# Designing an antibody against a HEAT repeat protein

The target was a HEAT repeat domain-containing protein from Bacillota, possibly just one domain of it. The site was a mostly helical surface toward the C-terminal end of this sequence.

Target: MEQHDLSKIQKLQEKGKSDKIIKYLSSSDDTVVVAALEALSRIKDEDSVNSIAHMIDNPDPKIRVEAAKALGSIGTEYAKTYLLHRLNAEQDETVKAAIKEALHTLAEHH

Starting antibody Fv: VH: EVTLKESGPALVKPTQTLTLTCTFSGFSLSTVGFGDGWIRQPPGKALEWLANIFWDGPKGYNPSLKNRLTISKDTSKNQVVLTMTNMDPVDTATYYCARLDFGRLDVWGQGTMVTVSS VL: DIQMTQSPSSLSASVGDRVTITCLASEDILLALAWYQQKPGKAPKLLIYAASKLQSGVPSRFSGSGSGTDYTLTISSLQPEDFATYYCQQFLLVPYTFGGGTKVEIK

Predicted complex (target, then binder):
């Protein structure tokens, strides 16, 4: 089931179907959620960026780390805005480190 | 066109509370990604950050001004209010509000001079 | 808090001179730095954001550079309207601290 979902996400990514990939962000399987975040970060359209940005407020710090990585690879000013905002509110040191690394990645792609 | 205007008293006595209002025109305070910042500048001295409030409500304060500052916003009036308690002559400064677009202050008010004197 | 140290505190220059102003952060600020110009009796005006990006309407003789803790504002050919005080500001962490300012005066 999760291999089926991962294969489906990959096909949707190749077709740029961000609206369908976004639905996988609600999965109870963290592996599926991470795959959806990665796929959306490669599509980079407005809906993808917005949905990833929502995940930066997720209660699970592991998911917040992956959302931060996804925003960093997108490379837009919009993604940077969410990262800076979350950095100032974040309490988890591992998530803070991931946000700082994502901001550094954004700076390098500039 | 986006403009900001500070309003409040020009003269405040020591120990009184200063209340300043920043009114936004041509821009909604609820706009995602933006906020308000307050900055002061004593005559002939450097700019000093006081406080900020983000579009979604979180606030920041200069810790050196411990518990003297309170910032709030009224989105329906498009206003941000700063209060500063227990004013002292050393707090004499020009007070600015500015639009906070993460990574920059892109629009500033003209500033309002506040003198703290007996 | 992140401290911002600006140097020099003042300088004198002639029209046409190349001027450089330095801003040092107490820790890596990840290019989250802006530069402002302030003329006497006026509010500051944004020049540069994200360390090197020119704000709309700012002349191209202004440029920003740097990374990590070390940042520089450069005016390639100073004009009469450029005599002002310049400030840097970090936007990585609240409170968003300013540098101490650099007053650029006519020689």
């Amino acid at each position: 089931m999760e291999q089926h979902d991962l294969s489906k996400i990959q096909k949707l990514q190749e077709k740029g179907k961000s609206d369908k990939i976004i639905k996988y962000l609600s999965s109870s399987d963290d592996t599926v959620v991470v795959a959806a975040l990665e796929a959306l970060s490669r599509i980079k359209d407005e809906d993808s960026v917005n949905s990833i940005a929502h995940m930066i407020d997720n209660p699970d710090p592991k998911i917040r780390v992956e959302a931060a990585k996804a925003l960093g690879s997108i490379g837009t000013e919009y993604a940077k805005t969410y990262l800076l905002h979350r950095l100032n509110a974040e309490q988890d040191e591992t998530v803070k480190a991931a946000i700082k690394e994502a901001l550094h990645t954004l700076a390098e792609h500039h | 066109e986006v403009t900001l205007k500070e309003s409040g008293p020009a003269l405040v006595k020591p120990t009184q509370t200063l209340t300043l209002t920043c009114t936004f025109s041509g821009f909604s305070l609820s706009t995602v990604g933006f906020g308000d910042g307050w900055i002061r500048q004593p005559p002939g001295k450097a700019l000093e950050w006081l406080a900020n409030i983000f579009w979604d409500g979180p606030k920041g304060y200069n810790p050196s001004l411990k518990n003297r500052l309170t910032i709030s916003k009224d989105t329906s009036k498009n206003q941000v209010v700063l209060t500063m308690t227990n004013m002292d002559p050393v707090d004499t400064a020009t007070y600015y509000c500015a639009r906070l677009d993460f990574g920059r202050l892109d629009v500033w008010g003209q500033g309002t001079m506040v003198t703290v004197s007996s | 808090d992140i401290q911002m140290t600006q140097s020099p505190s003042s300088l004198s220059a002639s029209v046409g001179d190349r001027v450089t102003i330095t801003c040092l952060a107490s820790e890596d600020i990840l290019l989250a730095l802006a530069w402002y110009q302030q003329k006497p009796g006026k509010a500051p005006k944004l020049l540069i954001y994200a360390a090197s990006k020119l704000q709309s309407g700012v002349p191209s003789r202004f440029s920003g550079s740097g990374s990590g803790t070390d940042y520089t504002l450069t005016i390639s050919s100073l004009q009469p309207e450029d005599f002002a005080t310049y400030y840097c500001q970090q936007f990585l962490l609240v409170p968003y601290t300013f540098g101490g300012g650099t007053k650029v005066e006519i020689k």

Every structure and outcome here was computed, and none was measured experimentally. H: and L: mark the antibody's heavy and light chains, each numbered sequentially, while unprefixed residues belong to the target. Each mutant was built on and compared with the template, meaning the best design so far.

## 1. H:G60Y + L:F91Y

With H:G60Y + L:F91Y, the modelled interaction got stronger, and this became the template. The starting antibody could not be placed reliably, but now H:Tyr60 in CDR-H2 rested against Asn88 and L:Tyr91 in CDR-L3 against Leu84. One substitution added a whole aromatic side chain and the other only a hydroxyl, though either could have mattered.

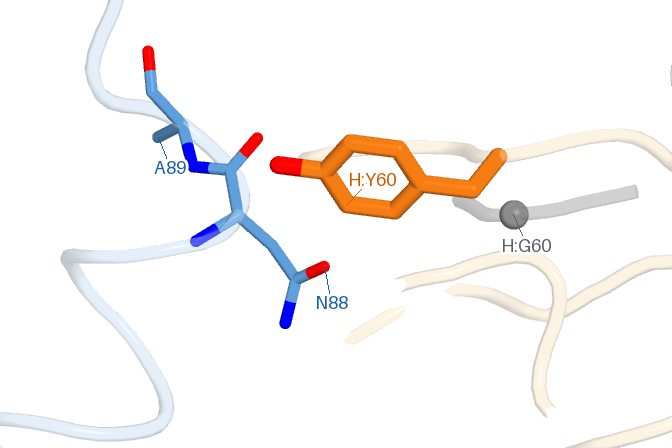
H:G60Y beside Asn88 and Ala89, with the old residue gray, the new one orange and target residues blue. Only one of the repeated predictions is pictured each time, with dashes for its possible hydrogen bonds; the text follows the consensus of the predictions, so the two can differ.

## 2. L:K53Y

L:K53Y made the modelled interaction much weaker and was discarded. This CDR-L2 lysine had formed a salt bridge with Glu77, and with tyrosine no dependable pose emerged. A neutral ring cannot replace that charge pairing, which may have steadied this early interface.

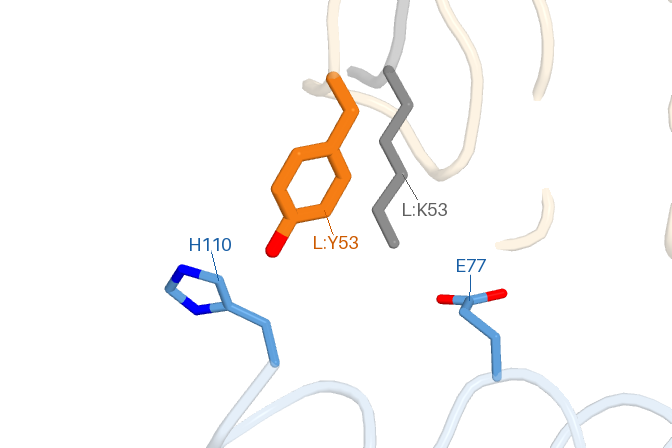
L:K53Y with Glu77 and His110.

## 3. H:P58I + H:G103F

H:P58I + H:G103F strengthened the modelled interaction and was kept. Neither original residue had engaged the target consistently. H:Ile58 in CDR-H2 now met His85, while H:Phe103 in CDR-H3 covered Thr81, Leu84 and His85. Both plausibly helped by burying more of this helix face under nonpolar side chains. His85 also traded its hydrogen bond with H:Asp56 for one with H:Tyr60.

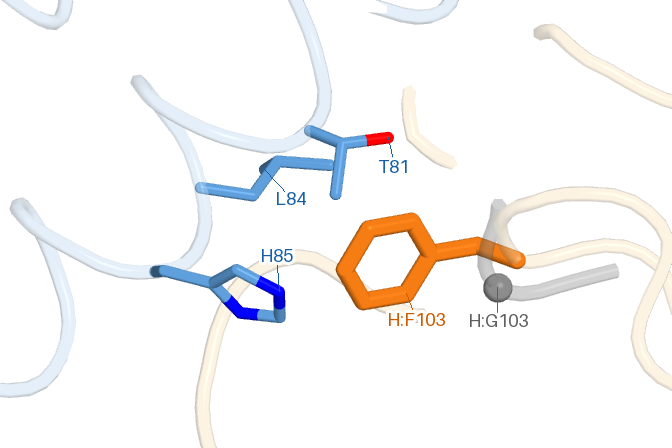
H:G103F with Thr81, Leu84 and His85, the old binder superposed on the new pose.

## 4. H:F102L + L:D28N + L:L31W + L:Y91F

After H:F102L + L:D28N + L:L31W + L:Y91F, the modelled interaction was far weaker, so the template stayed. H:Phe102 in CDR-H3 had lain against Glu77 and Tyr78, whereas leucine met Thr81 instead. In CDR-L1, L:Asn28 lost a faint contact with His104, and L:Trp31 kept Ala107 while adding Lys80 and a hydrogen bond to the Leu103 backbone. L:Phe91 only grazed Leu84. The new contacts apparently did not offset the losses, but no single culprit was isolated.

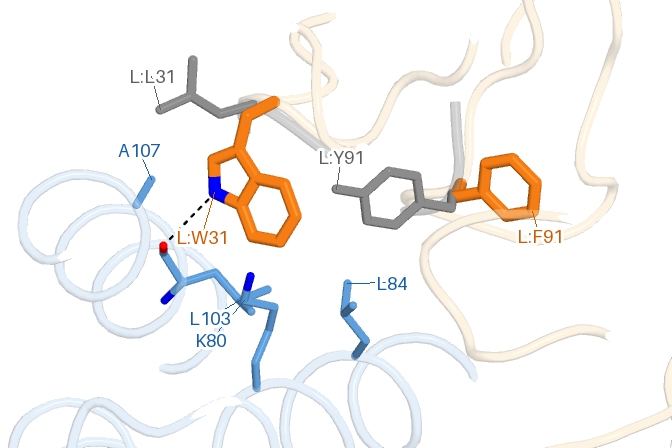
L:L31W + L:Y91F among Lys80, Leu84, Leu103 and Ala107.

## 5. L:L92Y

L:L92Y left the modelled interaction about the same and was not kept. Like leucine, this CDR-L3 tyrosine leaned on Leu87. It also reached Leu103, and its backbone hydrogen-bonded to Asn88. Meanwhile H:Trp55 and H:Phe103 slipped off Thr81, so gains and losses may have cancelled.

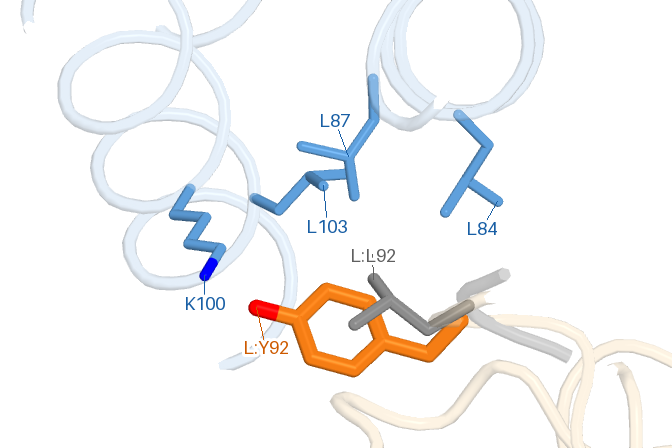
L:L92Y with Leu84, Leu87, Lys100 and Leu103.

## 6. H:W55S + L:K53L + L:V94T + L:Y96Q

H:W55S + L:K53L + L:V94T + L:Y96Q weakened the modelled interaction sharply and was dropped. H:Trp55 in CDR-H2 had covered Tyr78 and Thr81, and L:Lys53 had rested on His110. In CDR-L3, L:Tyr96 and the L:Val94 backbone had hydrogen-bonded to Asn88. The mutant had no reliable pose, so blaming the lost aromatic surface was only a guess.

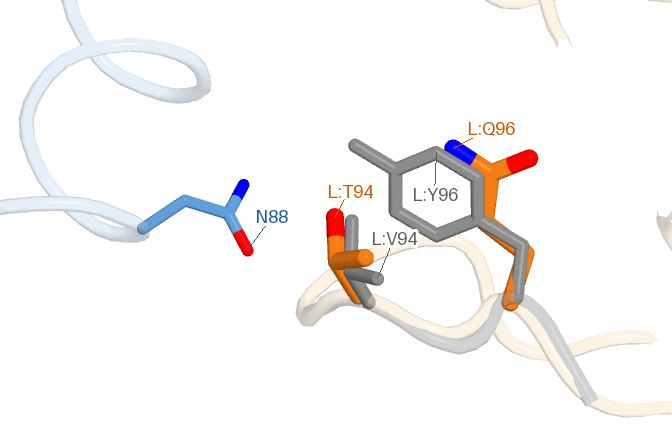
L:V94T + L:Y96Q near Asn88, the mutant superposed on the earlier pose.

## 7. H:D36V

H:D36V gave a stronger modelled interaction and entered the template. Neither residue at this CDR-H1 position made steady contact with the target, suggesting an indirect effect, perhaps better packing within the antibody. Nearby, H:Trp55 moved from Thr81 to His85, H:Ile58 reached Ala89, and H:Asp56 regained its hydrogen bond to His85.

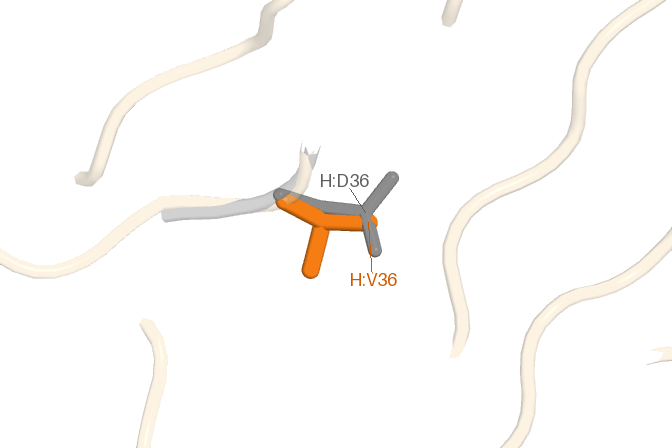
H:D36V, the old binder superposed on the new pose, with no target residue close enough to draw.

## 8. H:V32R + H:D101L + H:F102N + H:F103G

With H:V32R + H:D101L + H:F102N + H:F103G, the modelled interaction became much weaker, and nothing was kept. The CDR-H3 phenylalanines had together covered Thr81, Tyr82, Leu84 and His85. H:Gly103 lost contact, H:Asn102 hydrogen-bonded to Glu77 and Thr81, and H:Leu101 stayed out of the interface. In CDR-H1, H:Arg32 bonded to Asn50 and Tyr82. These polar contacts were probably a poor trade for buried rings, since polar groups must shed water to pair up.

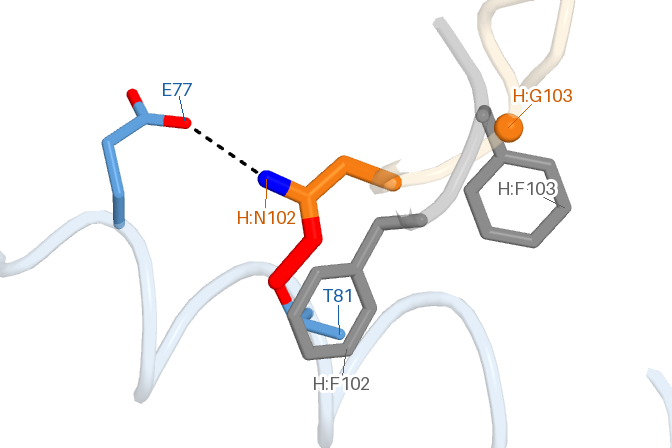
H:F102N + H:F103G with Glu77 and Thr81, the old binder superposed on the new pose.

## 9. H:D56N

On its own, H:D56N weakened the modelled interaction, leaving the template in place. The CDR-H2 aspartate had hydrogen-bonded to His85, but asparagine merely brushed His85 and Tyr82. As the side chains are similar in size, the carboxylate was probably the better histidine partner in this template.

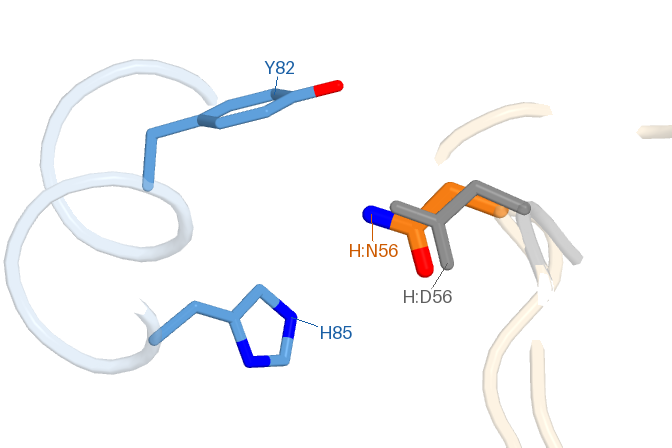
H:D56N with Tyr82 and His85, the old binder superposed on the new pose.

## 10. H:Y60R + L:Y91T

H:Y60R + L:Y91T produced a far weaker modelled interaction and was rejected. H:Tyr60 had packed against Asn88 and Ala89 and hydrogen-bonded to the backbone of His85 and Ala89, while L:Tyr91 had sat on Leu84. The antibody now adopted a different pose, with H:Arg60 salt-bridged to Asp47 and L:Thr91 bonded to Asn50 and His54. One or both tyrosines had presumably anchored the previous arrangement.

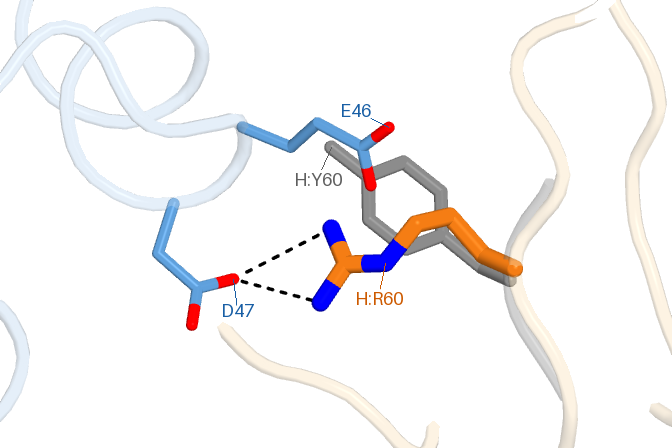
H:Y60R with Glu46 and Asp47, the old binder superposed on the new pose.

## 11. H:D101L + H:F103G

Under H:D101L + H:F103G, the modelled interaction got weaker, and the pair was set aside. Neither H:Asp101 nor its replacement held the target. Glycine gave up the ring's packing against Leu84 and His85, and neighbouring H:Phe102 left Tyr82 and His85. The missing ring was the likelier cause, although an indirect effect of the leucine remained possible.

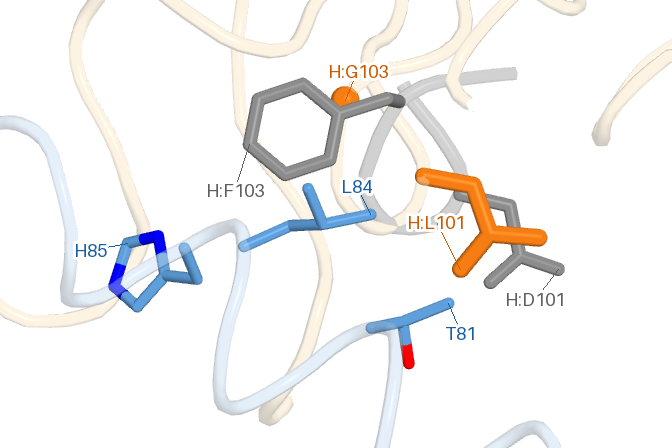
H:D101L + H:F103G with Thr81, Leu84 and His85.

## 12. H:G33A + H:K59E + L:A32I

H:G33A + H:K59E + L:A32I made the modelled interaction stronger, and all were carried forward. In CDR-L1, L:Ala32 had scarcely reached Lys80 and Leu84, whereas isoleucine settled against both and Leu103. Filling that largely nonpolar space between helices was the most visible explanation, though it was not tested alone. H:Ala33 just grazed Thr81, and H:Glu59, like the lysine, made no lasting contact. His85 again switched its hydrogen bond from H:Asp56 to H:Tyr60.

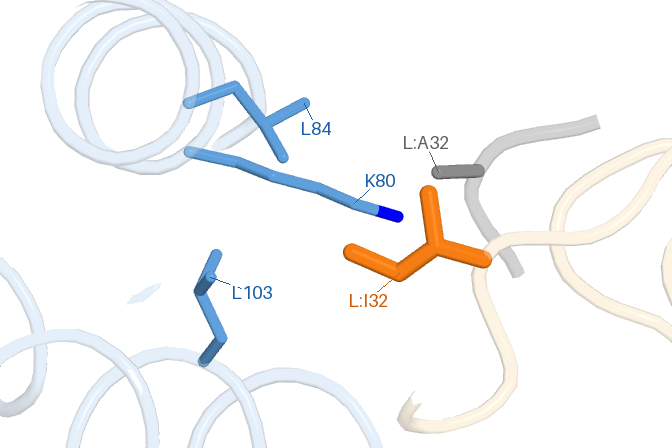
L:A32I with Lys80, Leu84 and Leu103.

## 13. H:F34I + H:F103G

H:F34I + H:F103G led to a weaker modelled interaction and was discarded. Neither H:Phe34 nor H:Ile34 in CDR-H1 engaged the target, while glycine abandoned the contacts with Thr81, Leu84 and His85. H:Tyr60 also lost its hold on His85. A second loss with a different partner substitution reinforced the case for H:Phe103.

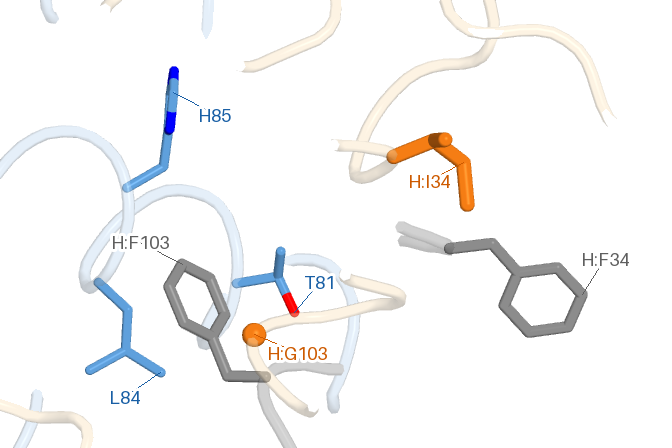
H:F34I + H:F103G with Thr81, Leu84 and His85.

## 14. H:V32M + H:F54L + H:F102Y + L:L30V

For H:V32M + H:F54L + H:F102Y + L:L30V, the modelled interaction was much weaker, and the template stood. H:Met32 kept Tyr78 and added Tyr82, H:Leu54 still met His85, and H:Tyr102 added Thr81 to Glu77 and Tyr78. L:Val30 retained Leu103 but exchanged Lys100 for His104. Although H:Trp55 came off His85, the contacts did not explain so large a drop.

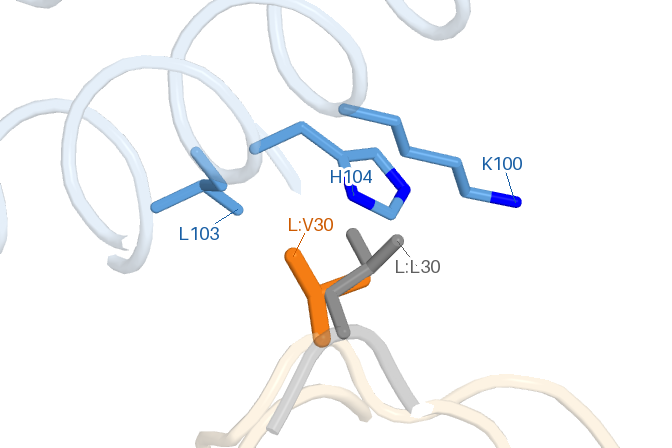
L:L30V with Lys100, Leu103 and His104.

## 15. H:D56N + H:F102N + H:F103G + L:I32N

H:D56N + H:F102N + H:F103G + L:I32N greatly weakened the modelled interaction and was not adopted. H:Asn56 skimmed His85 as aspartate had. The broad packing of both phenylalanines and the isoleucine gave way to hydrogen bonds from H:Asn102 to Thr81 and L:Asn32 to Lys80. Again, small polar groups seemed unable to stand in for hydrophobic bulk.

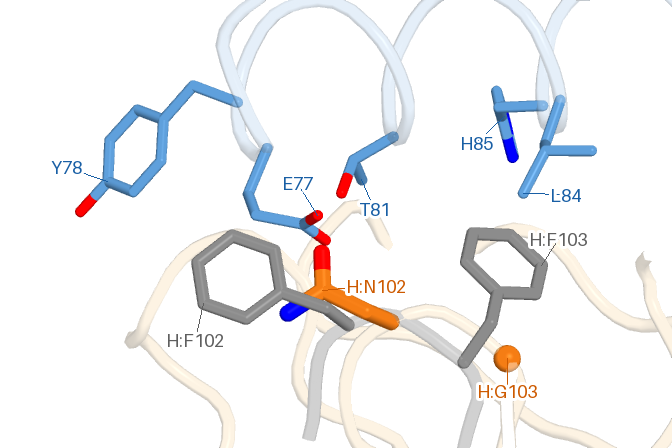
H:F102N + H:F103G with Glu77, Tyr78, Thr81, Leu84 and His85.

## 16. L:L31A

After L:L31A, the modelled interaction was essentially unchanged, and the template was retained. Leucine had rested on Ala107, which alanine hardly reached. That peripheral contact apparently contributed little.

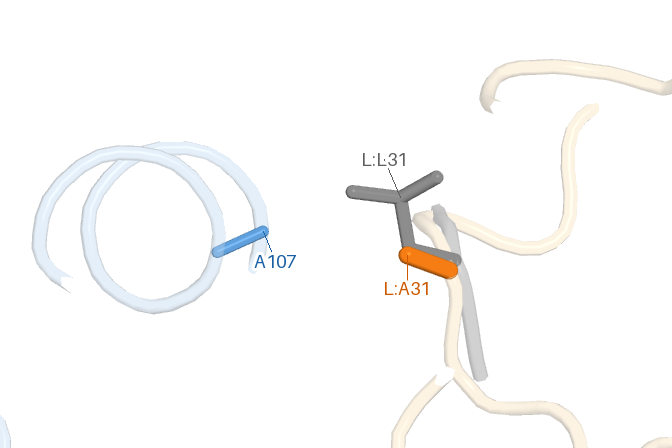
L:L31A beside Ala107.

## 17. H:S30T + H:D56N + L:L31A + L:Y96W

H:S30T + H:D56N + L:L31A + L:Y96W yielded a stronger modelled interaction and was kept. The contacts did not show why. H:Thr30, like serine, stayed off the target, L:Ala31 loosened the Ala107 contact, and L:Trp96 only brushed Asn88, where tyrosine had made a hydrogen bond. H:D56N, harmful in mutant 9, may have been tolerated because this template's aspartate had already lost its bond to His85.

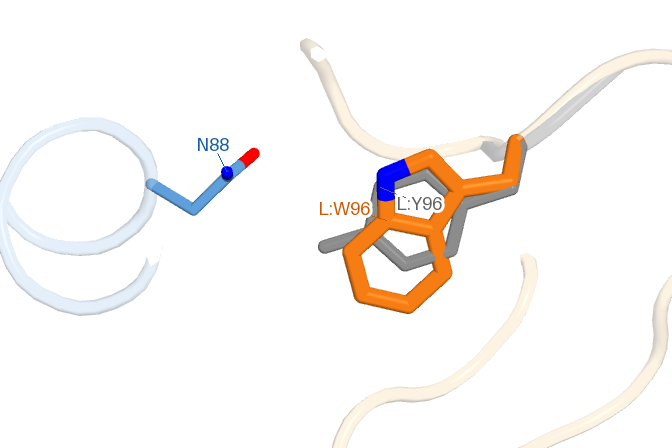
L:Y96W beside Asn88.

## The final design and the target's preferences

Mutant 17 was the best overall, with a confidently predicted interface and a modelled interaction far stronger than at the start.

Final Fv: VH: EVTLKESGPALVKPTQTLTLTCTFSGFSLTTVAFGVGWIRQPPGKALEWLANIFWNGIEYYNPSLKNRLTISKDTSKNQVVLTMTNMDPVDTATYYCARLDFFRLDVWGQGTMVTVSS VL: DIQMTQSPSSLSASVGDRVTITCLASEDILAILAWYQQKPGKAPKLLIYAASKLQSGVPSRFSGSGSGTDYTLTISSLQPEDFATYYCQQYLLVPWTFGGGTKVEIK

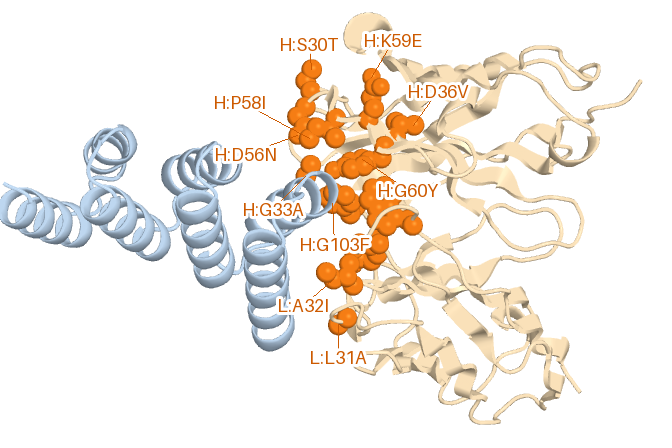
The final complex, with the target pale blue, the binder pale orange and side chains that differ from the start as orange spheres.

The predictions favored aromatic and aliphatic cover along the helix from Glu77 to Asn88. H:Phe103 lay over Thr81, Leu84 and His85, while H:Phe102 and H:Val32 met Tyr78. H:Phe54, H:Trp55, H:Ile58 and H:Tyr60 surrounded His85. The light chain supplied branched hydrophobic side chains: L:Ile32 between Lys80, Leu84 and Leu103, L:Leu30 on Lys100 and Leu103, and L:Leu92 and L:Leu93 on Leu87.

Polar contacts complemented that packing. H:Arg104 paired with Glu77, H:Tyr60 hydrogen-bonded to His85, L:Lys53 bonded to the His110 backbone, and the CDR-L3 backbone held Asn88.

The predictions disfavored tyrosine in place of L:Lys53, along with combinations that swapped the central rings or L:Ile32 for small or polar residues, even when new hydrogen bonds appeared. They tolerated trimming L:Leu31 at the edge, and preferred H:Asp56 to asparagine while it was bonded to His85.